Designing a minibinder against a Streptomyces PucR family regulator

The target is a PucR family transcriptional regulator from an unclassified Streptomyces, possibly a single domain of it.

Target sequence: MRLEPERRVFAVAELRVPQLVAMAVRQERARCAEALLSGLHEREDWPVLRETLVAWAECGFQLVGTARRLAVHRNTLLYRLAKIEELSTRDVRDPRTAMALYLACLADAL

Starting binder: MKTYMEKFMELMKKLAEEVKEGKVKGPEDFPEELKEFLASIEDPIAREFFVNLAAEELLKLLEEKAKQ

Predicted structure:
Amino acid sequence: MRLEPERRVFAVAELRVPQLVAMAVRQERARCAEALLSGLHEREDWPVLRETLVAWAECGFQLVGTARRLAVHRNTLLYRLAKIEELSTRDVRDPRTAMALYLACLADAL
Amino acid sequence: MKTYMEKFMELMKKLAEEVKEGKVKGPEDFPEELKEFLASIEDPIAREFFVNLAAEELLKLLEEKAKQ
Repeated sequence: MRLEPERRVFAVAELRVPQLVAMAVRQERARCAEALLSGLHEREDWPVLRETLVAWAECGFQLVGTARRLAVHRNTLLYRLAKIEELSTRDVRDPRTAMALYLACLADAL
Repeated sequence: MKTYMEKFMELMKKLAEEVKEGKVKGPEDFPEELKEFLASIEDPIAREFFVNLAAEELLKLLEEKAKQ
């Protein structure tokens, strides 16, 4: 049997370190989500912007499908997307950025 | 038609396979295609968000493997 204090310390540290790392990762993800939605979340029309981001991602970044799901004309969707781009200072046409915004909306959930 | 969500989910599935094989113990060991996907994200906050999302999933997978 190994000594004994070392093994106990190792076991406790092993359990605590993964939990601390998981907590730090969740905190950083939440911080990034908040930063991604900065400029959008504060707006009175946030519910409309959020709905647009969610539909945009879930419809695969397709204008016709997204506009149909939102029950708006394509020009209305384009206006909303342009507003989101201006307010967030991010390129919503970049699928990776739009996905991050979408997932931030889901993490916000509230 | 393949969306970026579908691509990310495929990469997370590959991560799960490599965790089962014992190849991945931390984010530095992410599959190369996943590292390339993450590196391709130009927006640094969006990139960091995805890195932490992948790290969070990795920790869940490692915990699940430890129960086996």

All structures and binding changes here are computed, not measured, and reflect how a model judges each variant's interface.

1. Tyr4Glu/Ser40Trp/Asp43Phe/Asn52Arg is expected to reduce affinity sharply relative to the starting binder, which remains the parent. In the parent, Tyr4 and Ser40 both engage target Arg96, Asp43 forms a salt bridge with target Arg90, and Asn52 lies against target Glu28 and Arg29. The variant has no reliable docked structure, so its contacts are unknown. Losing the salt bridge and putting a positive charge near Arg29 are both plausible costs.

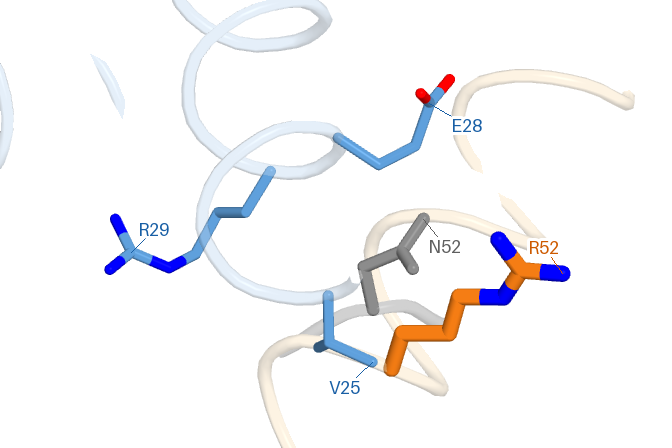
Asn52Arg, overlaid on the parent's pose, near target Val25, Glu28 and Arg29, with the old side chain gray, the new one orange and target residues blue. In every panel, a dashed line is a polar contact in that particular model; the description keeps to bonds found in a majority of the models.

2. With Met1Phe/Asp43Ile/Leu53Ile/Glu56Asp, expected affinity falls steeply, and the parent is kept. Binder Met1 only grazes the target, but Leu53 and Glu56, in helix 3, meet target Arg29 through packing and a salt bridge, respectively. No dependable pose emerges. Aspartate keeps the charge at 56 but may lack the reach, while isoleucine at 43 cannot pair with Arg90.

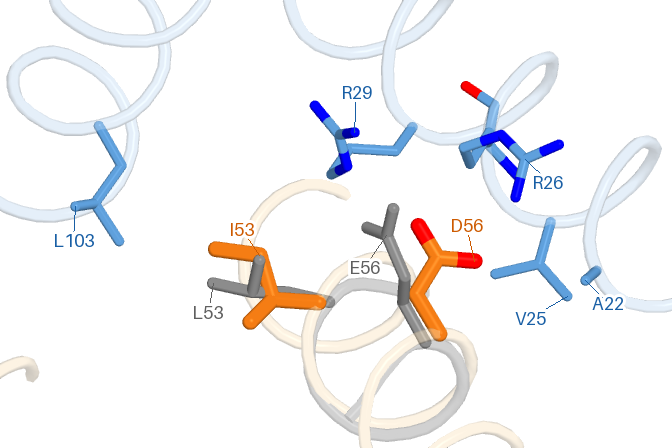
Glu56Asp and Leu53Ile, overlaid on the parent's pose, near target Arg26, Arg29 and Leu103.

3. A large loss of affinity is expected from Phe37Tyr/Phe49Gln/Asn52Ile/Glu56Asn, which is discarded. The parent's Phe37 rests on target Arg96, and its Phe49 covers a mostly nonpolar patch including target Cys32, Ala33, Leu36 and Leu103. The model cannot place the variant with confidence. A polar amide probably suits that patch poorly, and Asn56 gives up the charge that pairs with Arg29.

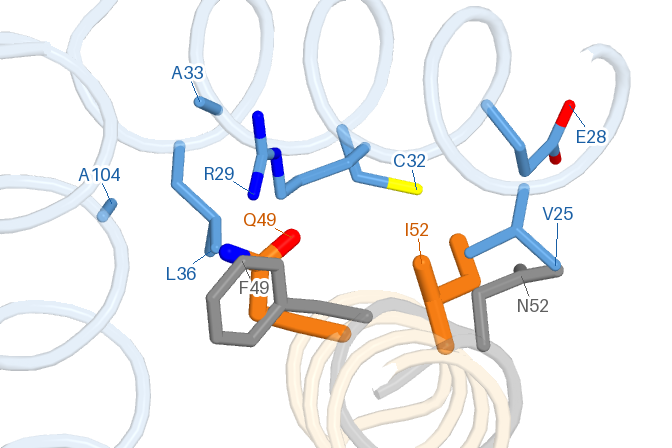
Phe49Gln and Asn52Ile beside target Glu28, Arg29, Cys32 and Leu36.

4. Met9Lys/Glu32Lys/Ile45Asp/Phe49Val is also expected to reduce affinity greatly and is dropped. Binder Met9 and Glu32 have no stable contact with the target, whereas Ile45 and Phe49 share target Cys32 and Leu36. Changing both may strip too much cover from that surface, but with four mutations and an uncertain pose, none can be singled out.

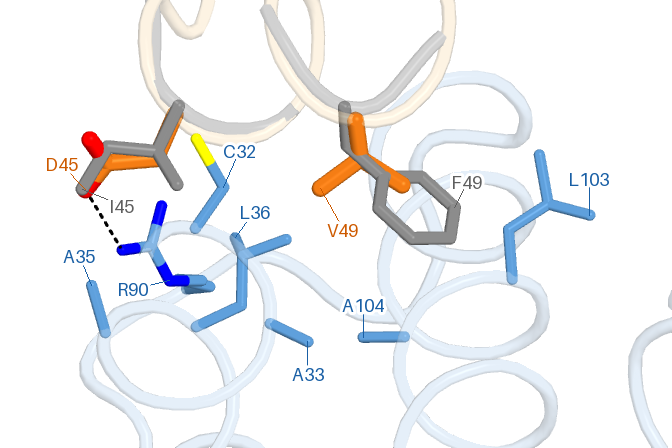
Phe49Val and Ile45Asp near target Cys32, Ala35, Leu36 and Arg90.

5. For Asp43Tyr/Ile45Gln/Glu56Leu, the expectation is much lower affinity, so the parent stands. The binder loses the acids that pair with target Arg90 and Arg29, along with the isoleucine that packs against target Leu36. No trustworthy complex is predicted, perhaps because neutral side chains cannot replace either salt bridge.

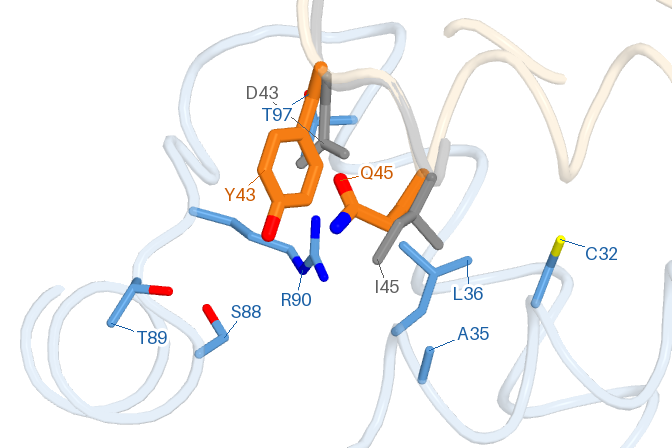
Ile45Gln and Asp43Tyr, overlaid on the parent's pose, near target Cys32, Leu36 and Arg90.

6. Tyr4His/Glu48Asp/Ala55Gln/Leu59Ser is expected to reduce affinity severely and is set aside. In the parent, Tyr4 lies on target Pro95 and Arg96, Glu48 sits near target Glu28, and Ala55 and Leu59 cover target Val25, Val21 and Ala22. The new pose is unresolved. Serine offers little to such nonpolar partners, and Asp48 retains a charge likely to repel Glu28.

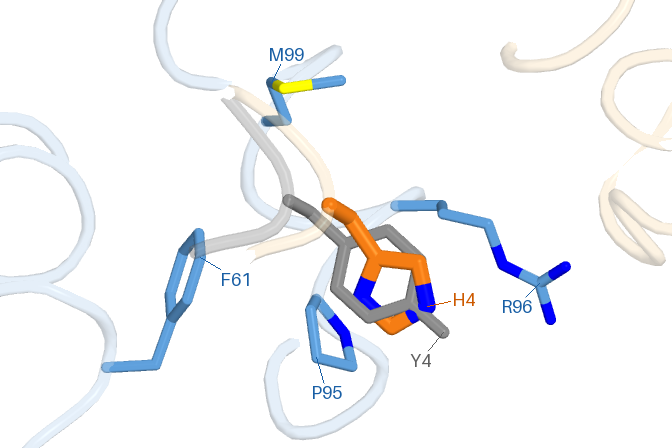
Tyr4His beside target Phe61, Pro95, Arg96 and Met99.

7. Met5Leu/Ala46Glu/Asn52Leu is expected to leave affinity about the same and is not adopted. Binder Ala46 hardly reaches the target, but Glu46 forms a salt bridge with Arg90 and a hydrogen bond with Thr97. Leu52 keeps the asparagine's partners. Meanwhile Leu5 holds target Met99 but loses Tyr102 and Leu103, and binder Ile41 and Ile45 each shed a contact. The gains and losses may cancel.

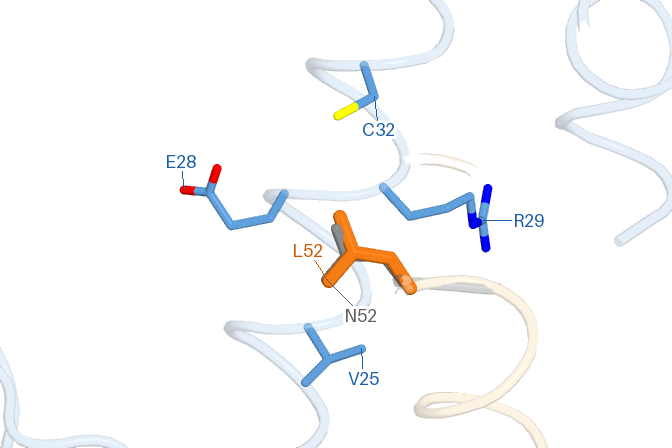
Asn52Leu beside target Val25, Glu28, Arg29 and Cys32.

8. Expected affinity drops heavily with Glu48Gln/Phe50Ala/Glu56Lys, and the parent is unchanged. Although the variant cannot be docked reliably, the old contacts suggest reasons. Binder Phe50 packs against target Met99, Ala100 and Leu103, which alanine may be too small to cover, and Lys56 brings a positive charge toward target Arg26 and Arg29. Any relief from neutralizing Glu48 is hidden.

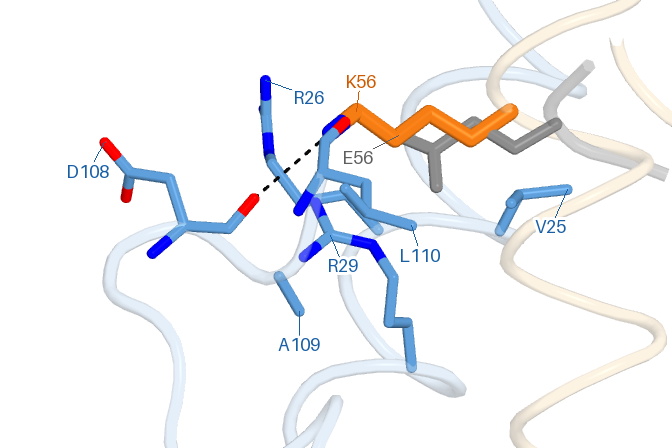
Glu56Lys near target Val25, Arg26 and Arg29.

9. Tyr4Met/Glu48Asn/Phe49Tyr is expected to reduce affinity markedly and goes no further. The binder gives up its ring against target Pro95 and Arg96, neutralizes the acid near Glu28, and adds a hydroxyl at the patch around Ala33 and Leu36. Burying a hydroxyl without a partner is costly, though the uncertain pose leaves that explanation untested.

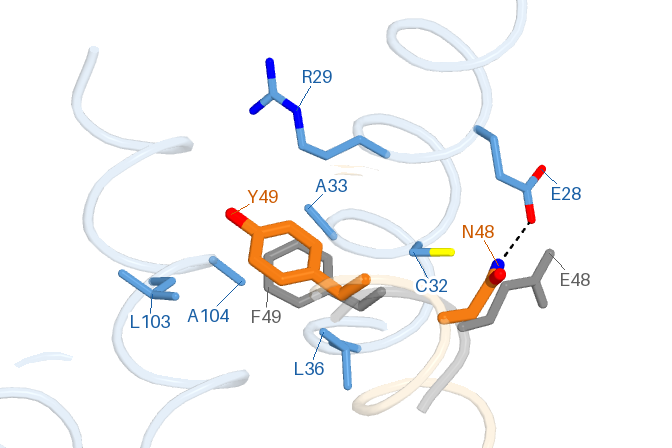
Phe49Tyr and Glu48Asn near target Glu28, Cys32, Ala33 and Leu36.

10. Ile45Gln/Leu53Asp/Leu59Glu is expected to reduce affinity, plainly but less drastically, and is not retained. Three hydrophobic side chains of binder helix 3 become polar, and no convincing pose results. Glutamate seems ill suited to target Val21 and Ala22, the partners of Leu59. Asp53 might attract target Arg29, but no net benefit appears.

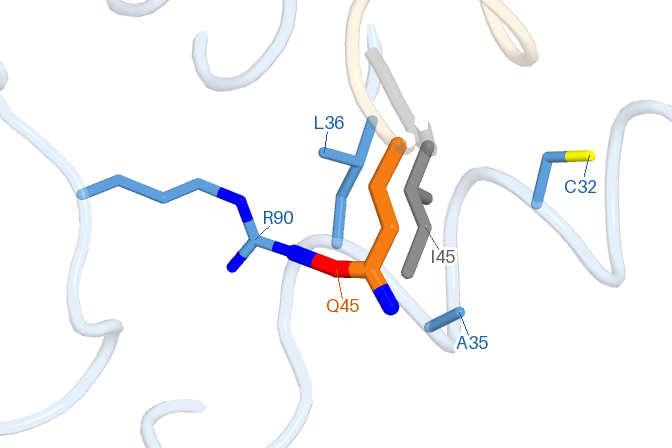
Ile45Gln near target Cys32, Ala35, Leu36 and Arg90.

11. A steep decline in affinity is expected for Glu48Tyr/Phe50Tyr/Leu59Met, so the starting binder is still the parent. The added bulk at 48 may crowd target Glu28 and Cys32, the hydroxyl at 50 may suit Met99 and Leu103 poorly, and Met59 changes the shape offered to Val21. Without a credible complex, these remain guesses.

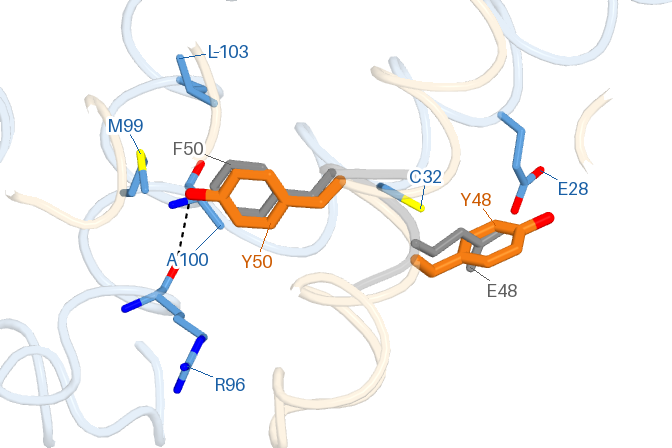
Phe50Tyr and Glu48Tyr near target Glu28, Cys32, Met99 and Leu103.

12. Met5Leu/Ile45Glu/Phe50Val/Asn52Leu is expected to enhance affinity greatly and becomes the parent. Binder Glu45 trades isoleucine's nonpolar contacts for a salt bridge with target Arg90. Val50 keeps target Met99 and Ala100, while binder Phe8 now reaches Leu103. Leu5 shifts toward target Ala57 and Phe61, Leu52 adds Cys32, and binder Thr3 gains Gly60. The smaller residue at 50 may let helix 1 settle differently. Both leucines appeared in design 7 without net benefit, which points toward positions 45 and 50 but isolates neither.

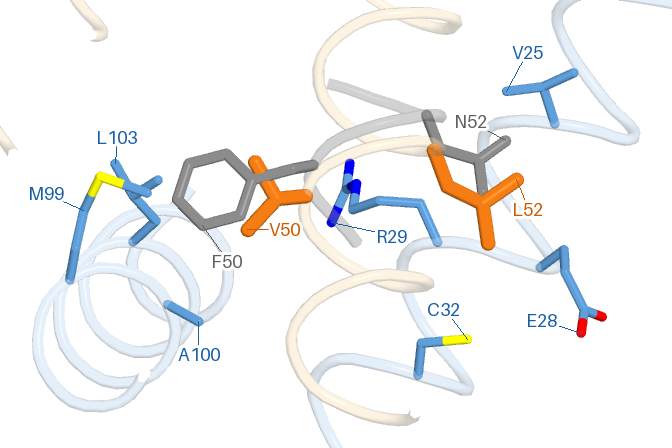
Asn52Leu and Phe50Val near target Glu28, Arg29, Cys32, Met99 and Ala100.

13. Against this new parent, Leu59Val/Ala66Gly/Lys67Gln is expected to reduce affinity sharply and is discarded. Of the three binder positions, only 59 holds a steady contact, with target Val21, Ala22 and Val25. The variant's placement is unreliable. Valine may be too short to span this patch, although glycine could also loosen the end of the helix.

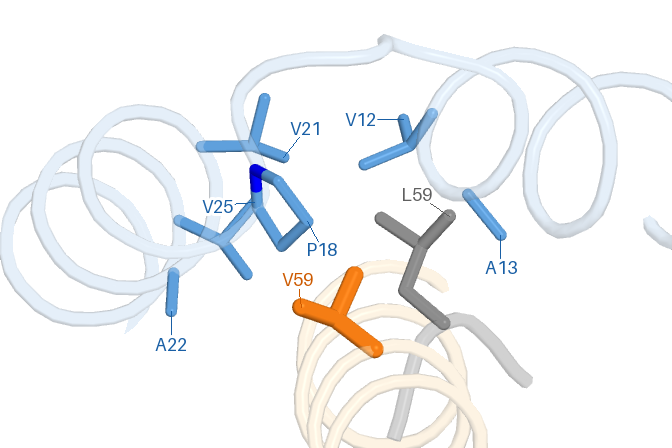
Leu59Val near target Val21, Ala22 and Val25.

14. Ile41Trp/Phe49Arg/Glu56Asp brings a large expected loss of affinity, and the parent stays. A bulky ring replaces the binder loop's Ile41 beside target Arg96, and the acid pairing with Arg29 is shortened again. Arginine at 49 would put a charge on the nonpolar patch and near Arg29, a likely mismatch, though no firm pose confirms it.

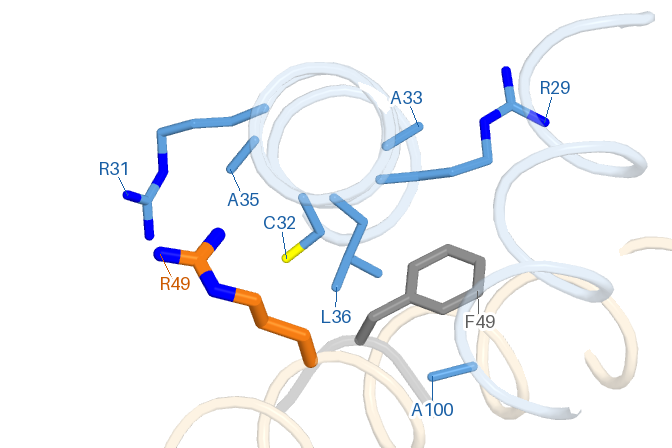
Phe49Arg near target Arg29, Cys32, Ala33 and Leu36.

15. Glu42Lys/Ala46Glu/Ala55Lys is expected to enhance affinity and is carried forward. As in design 7, binder Glu46 turns a marginal contact into a salt bridge with target Arg90, a hydrogen bond with Thr97 and packing on Ala100. Lys42 and Lys55 only brush target Arg96 and Val25, and binder Ile41 and Glu45 lose some packing. Glu46 is the likeliest contributor, but it is not tested alone, and its earlier combination gave no net gain.

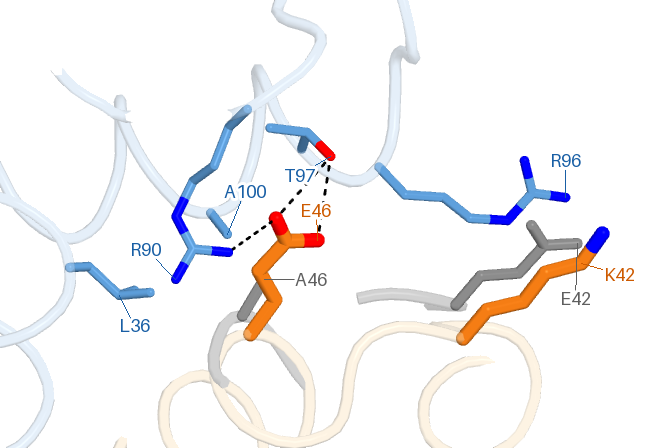
Ala46Glu and Glu42Lys near target Arg90, Arg96, Thr97 and Ala100.

16. Expected affinity rises with Met1Ser/Glu48Lys/Leu53Val, which becomes the parent. Binder Glu48 paired with target Arg31 but lay near the like charge of Glu28. Lys48 reverses this, pairing with Glu28 and packing against it while sitting near Arg31. Val53 keeps target Arg29 and releases Leu103, which binder Val50 picks up, and position 1 still has no stable contact. Glu28 may be the better partner, but the contacts alone do not settle the cause.

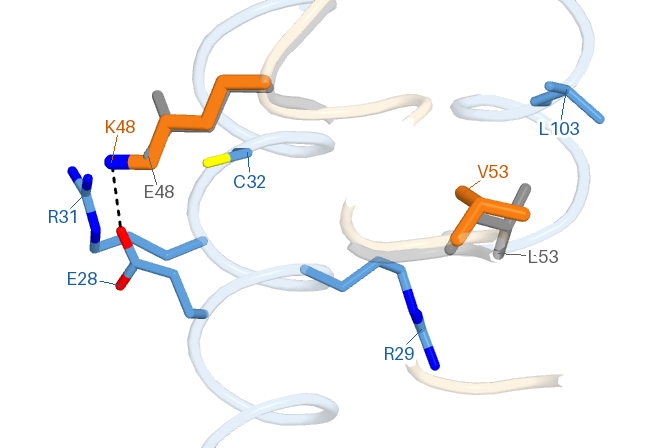
Glu48Lys and Leu53Val near target Glu28, Arg29, Arg31 and Leu103.

17. No appreciable change in affinity is expected from Met9Glu/Glu45Pro/Phe49Val, and the parent is retained. Binder position 9 loses only a faint contact, but Pro45 forfeits a salt bridge with target Arg90, and Val49 keeps only Cys32, Leu36 and Ala104. The contacts do not explain this tolerance well, though binder Asp43 and Glu46 may suffice for Arg90. Phe49Val also appeared in design 4, so its effect may depend on its surroundings.

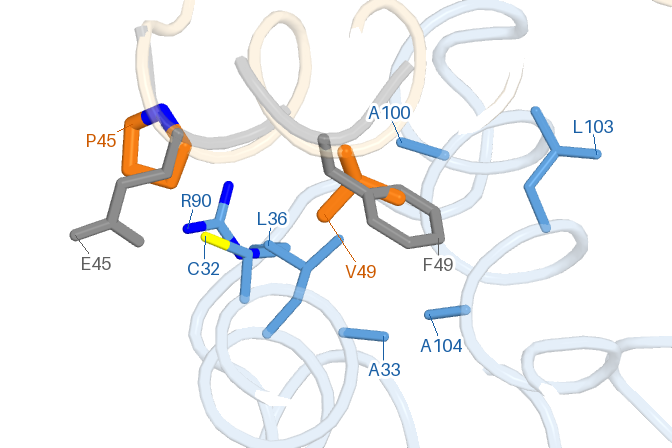
Phe49Val and Glu45Pro near target Cys32, Leu36, Arg90 and Ala104.

18. Asp43Ala/Glu45Tyr/Glu46Phe/Leu52Tyr is expected to reduce affinity drastically and is dropped. It removes all three binder acids around target Arg90, along with the hydrogen bond to Thr97, and enlarges the side chain facing Glu28, Arg29 and Cys32. The model finds no secure pose. Compared with design 17, this suggests that one acid can be spared but not the whole cluster, although the new rings may also crowd the interface.

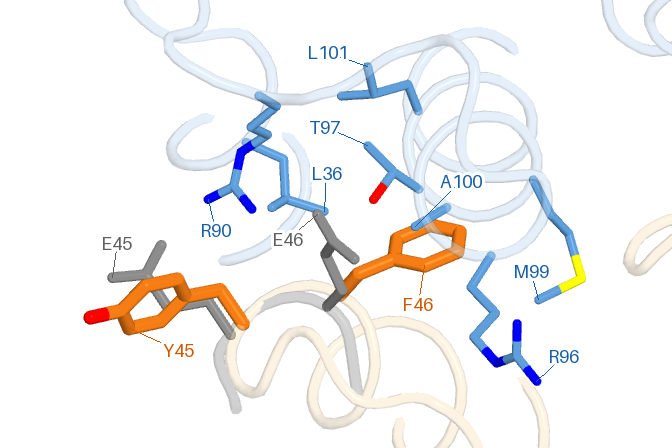
Glu46Phe and Glu45Tyr, overlaid on the parent's pose, near target Leu36, Arg90, Thr97 and Ala100.

Design 16 is the best overall, combining the mutations of designs 12, 15 and 16. Its interface is predicted with confidence, and its expected affinity is far above that of the starting binder.

Final binder: SKTYLEKFMELMKKLAEEVKEGKVKGPEDFPEELKEFLASIKDPEERKFVVLVAKEELLKLLEEKAKQ

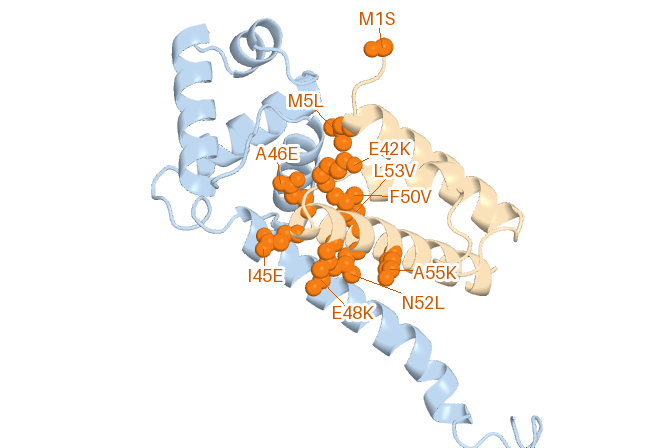
The final complex, with the target pale blue, the binder pale orange and side chains that differ from the start as orange spheres.

For this target, the predictions favor a hydrophobic binder face bordered by well-placed charges. Binder Phe49, Val50 and Leu52 cover target Cys32, Leu36, Met99, Ala100 and Leu103, with valine tolerated at 49 in a refined background. Tyr4, Leu5 and Phe8 extend the packing around target Pro95, Met99 and Tyr102, Ser40 hydrogen-bonds to Arg96 through the backbone, and Leu59 covers Val21, Ala22 and Val25.

The favored charges are acids at binder positions 43, 45 and 46 for target Arg90, with 45 apparently dispensable, glutamate at 56 for Arg29, and lysine at 48 for Glu28. The predictions argue against polar or charged groups at 49, alanine or tyrosine at 50, and stripping the acids from around Arg90. Every design replacing Tyr4, Asp43, Glu56 or Leu59 has lower expected affinity, so these are best kept, bearing in mind that each was changed only alongside other residues.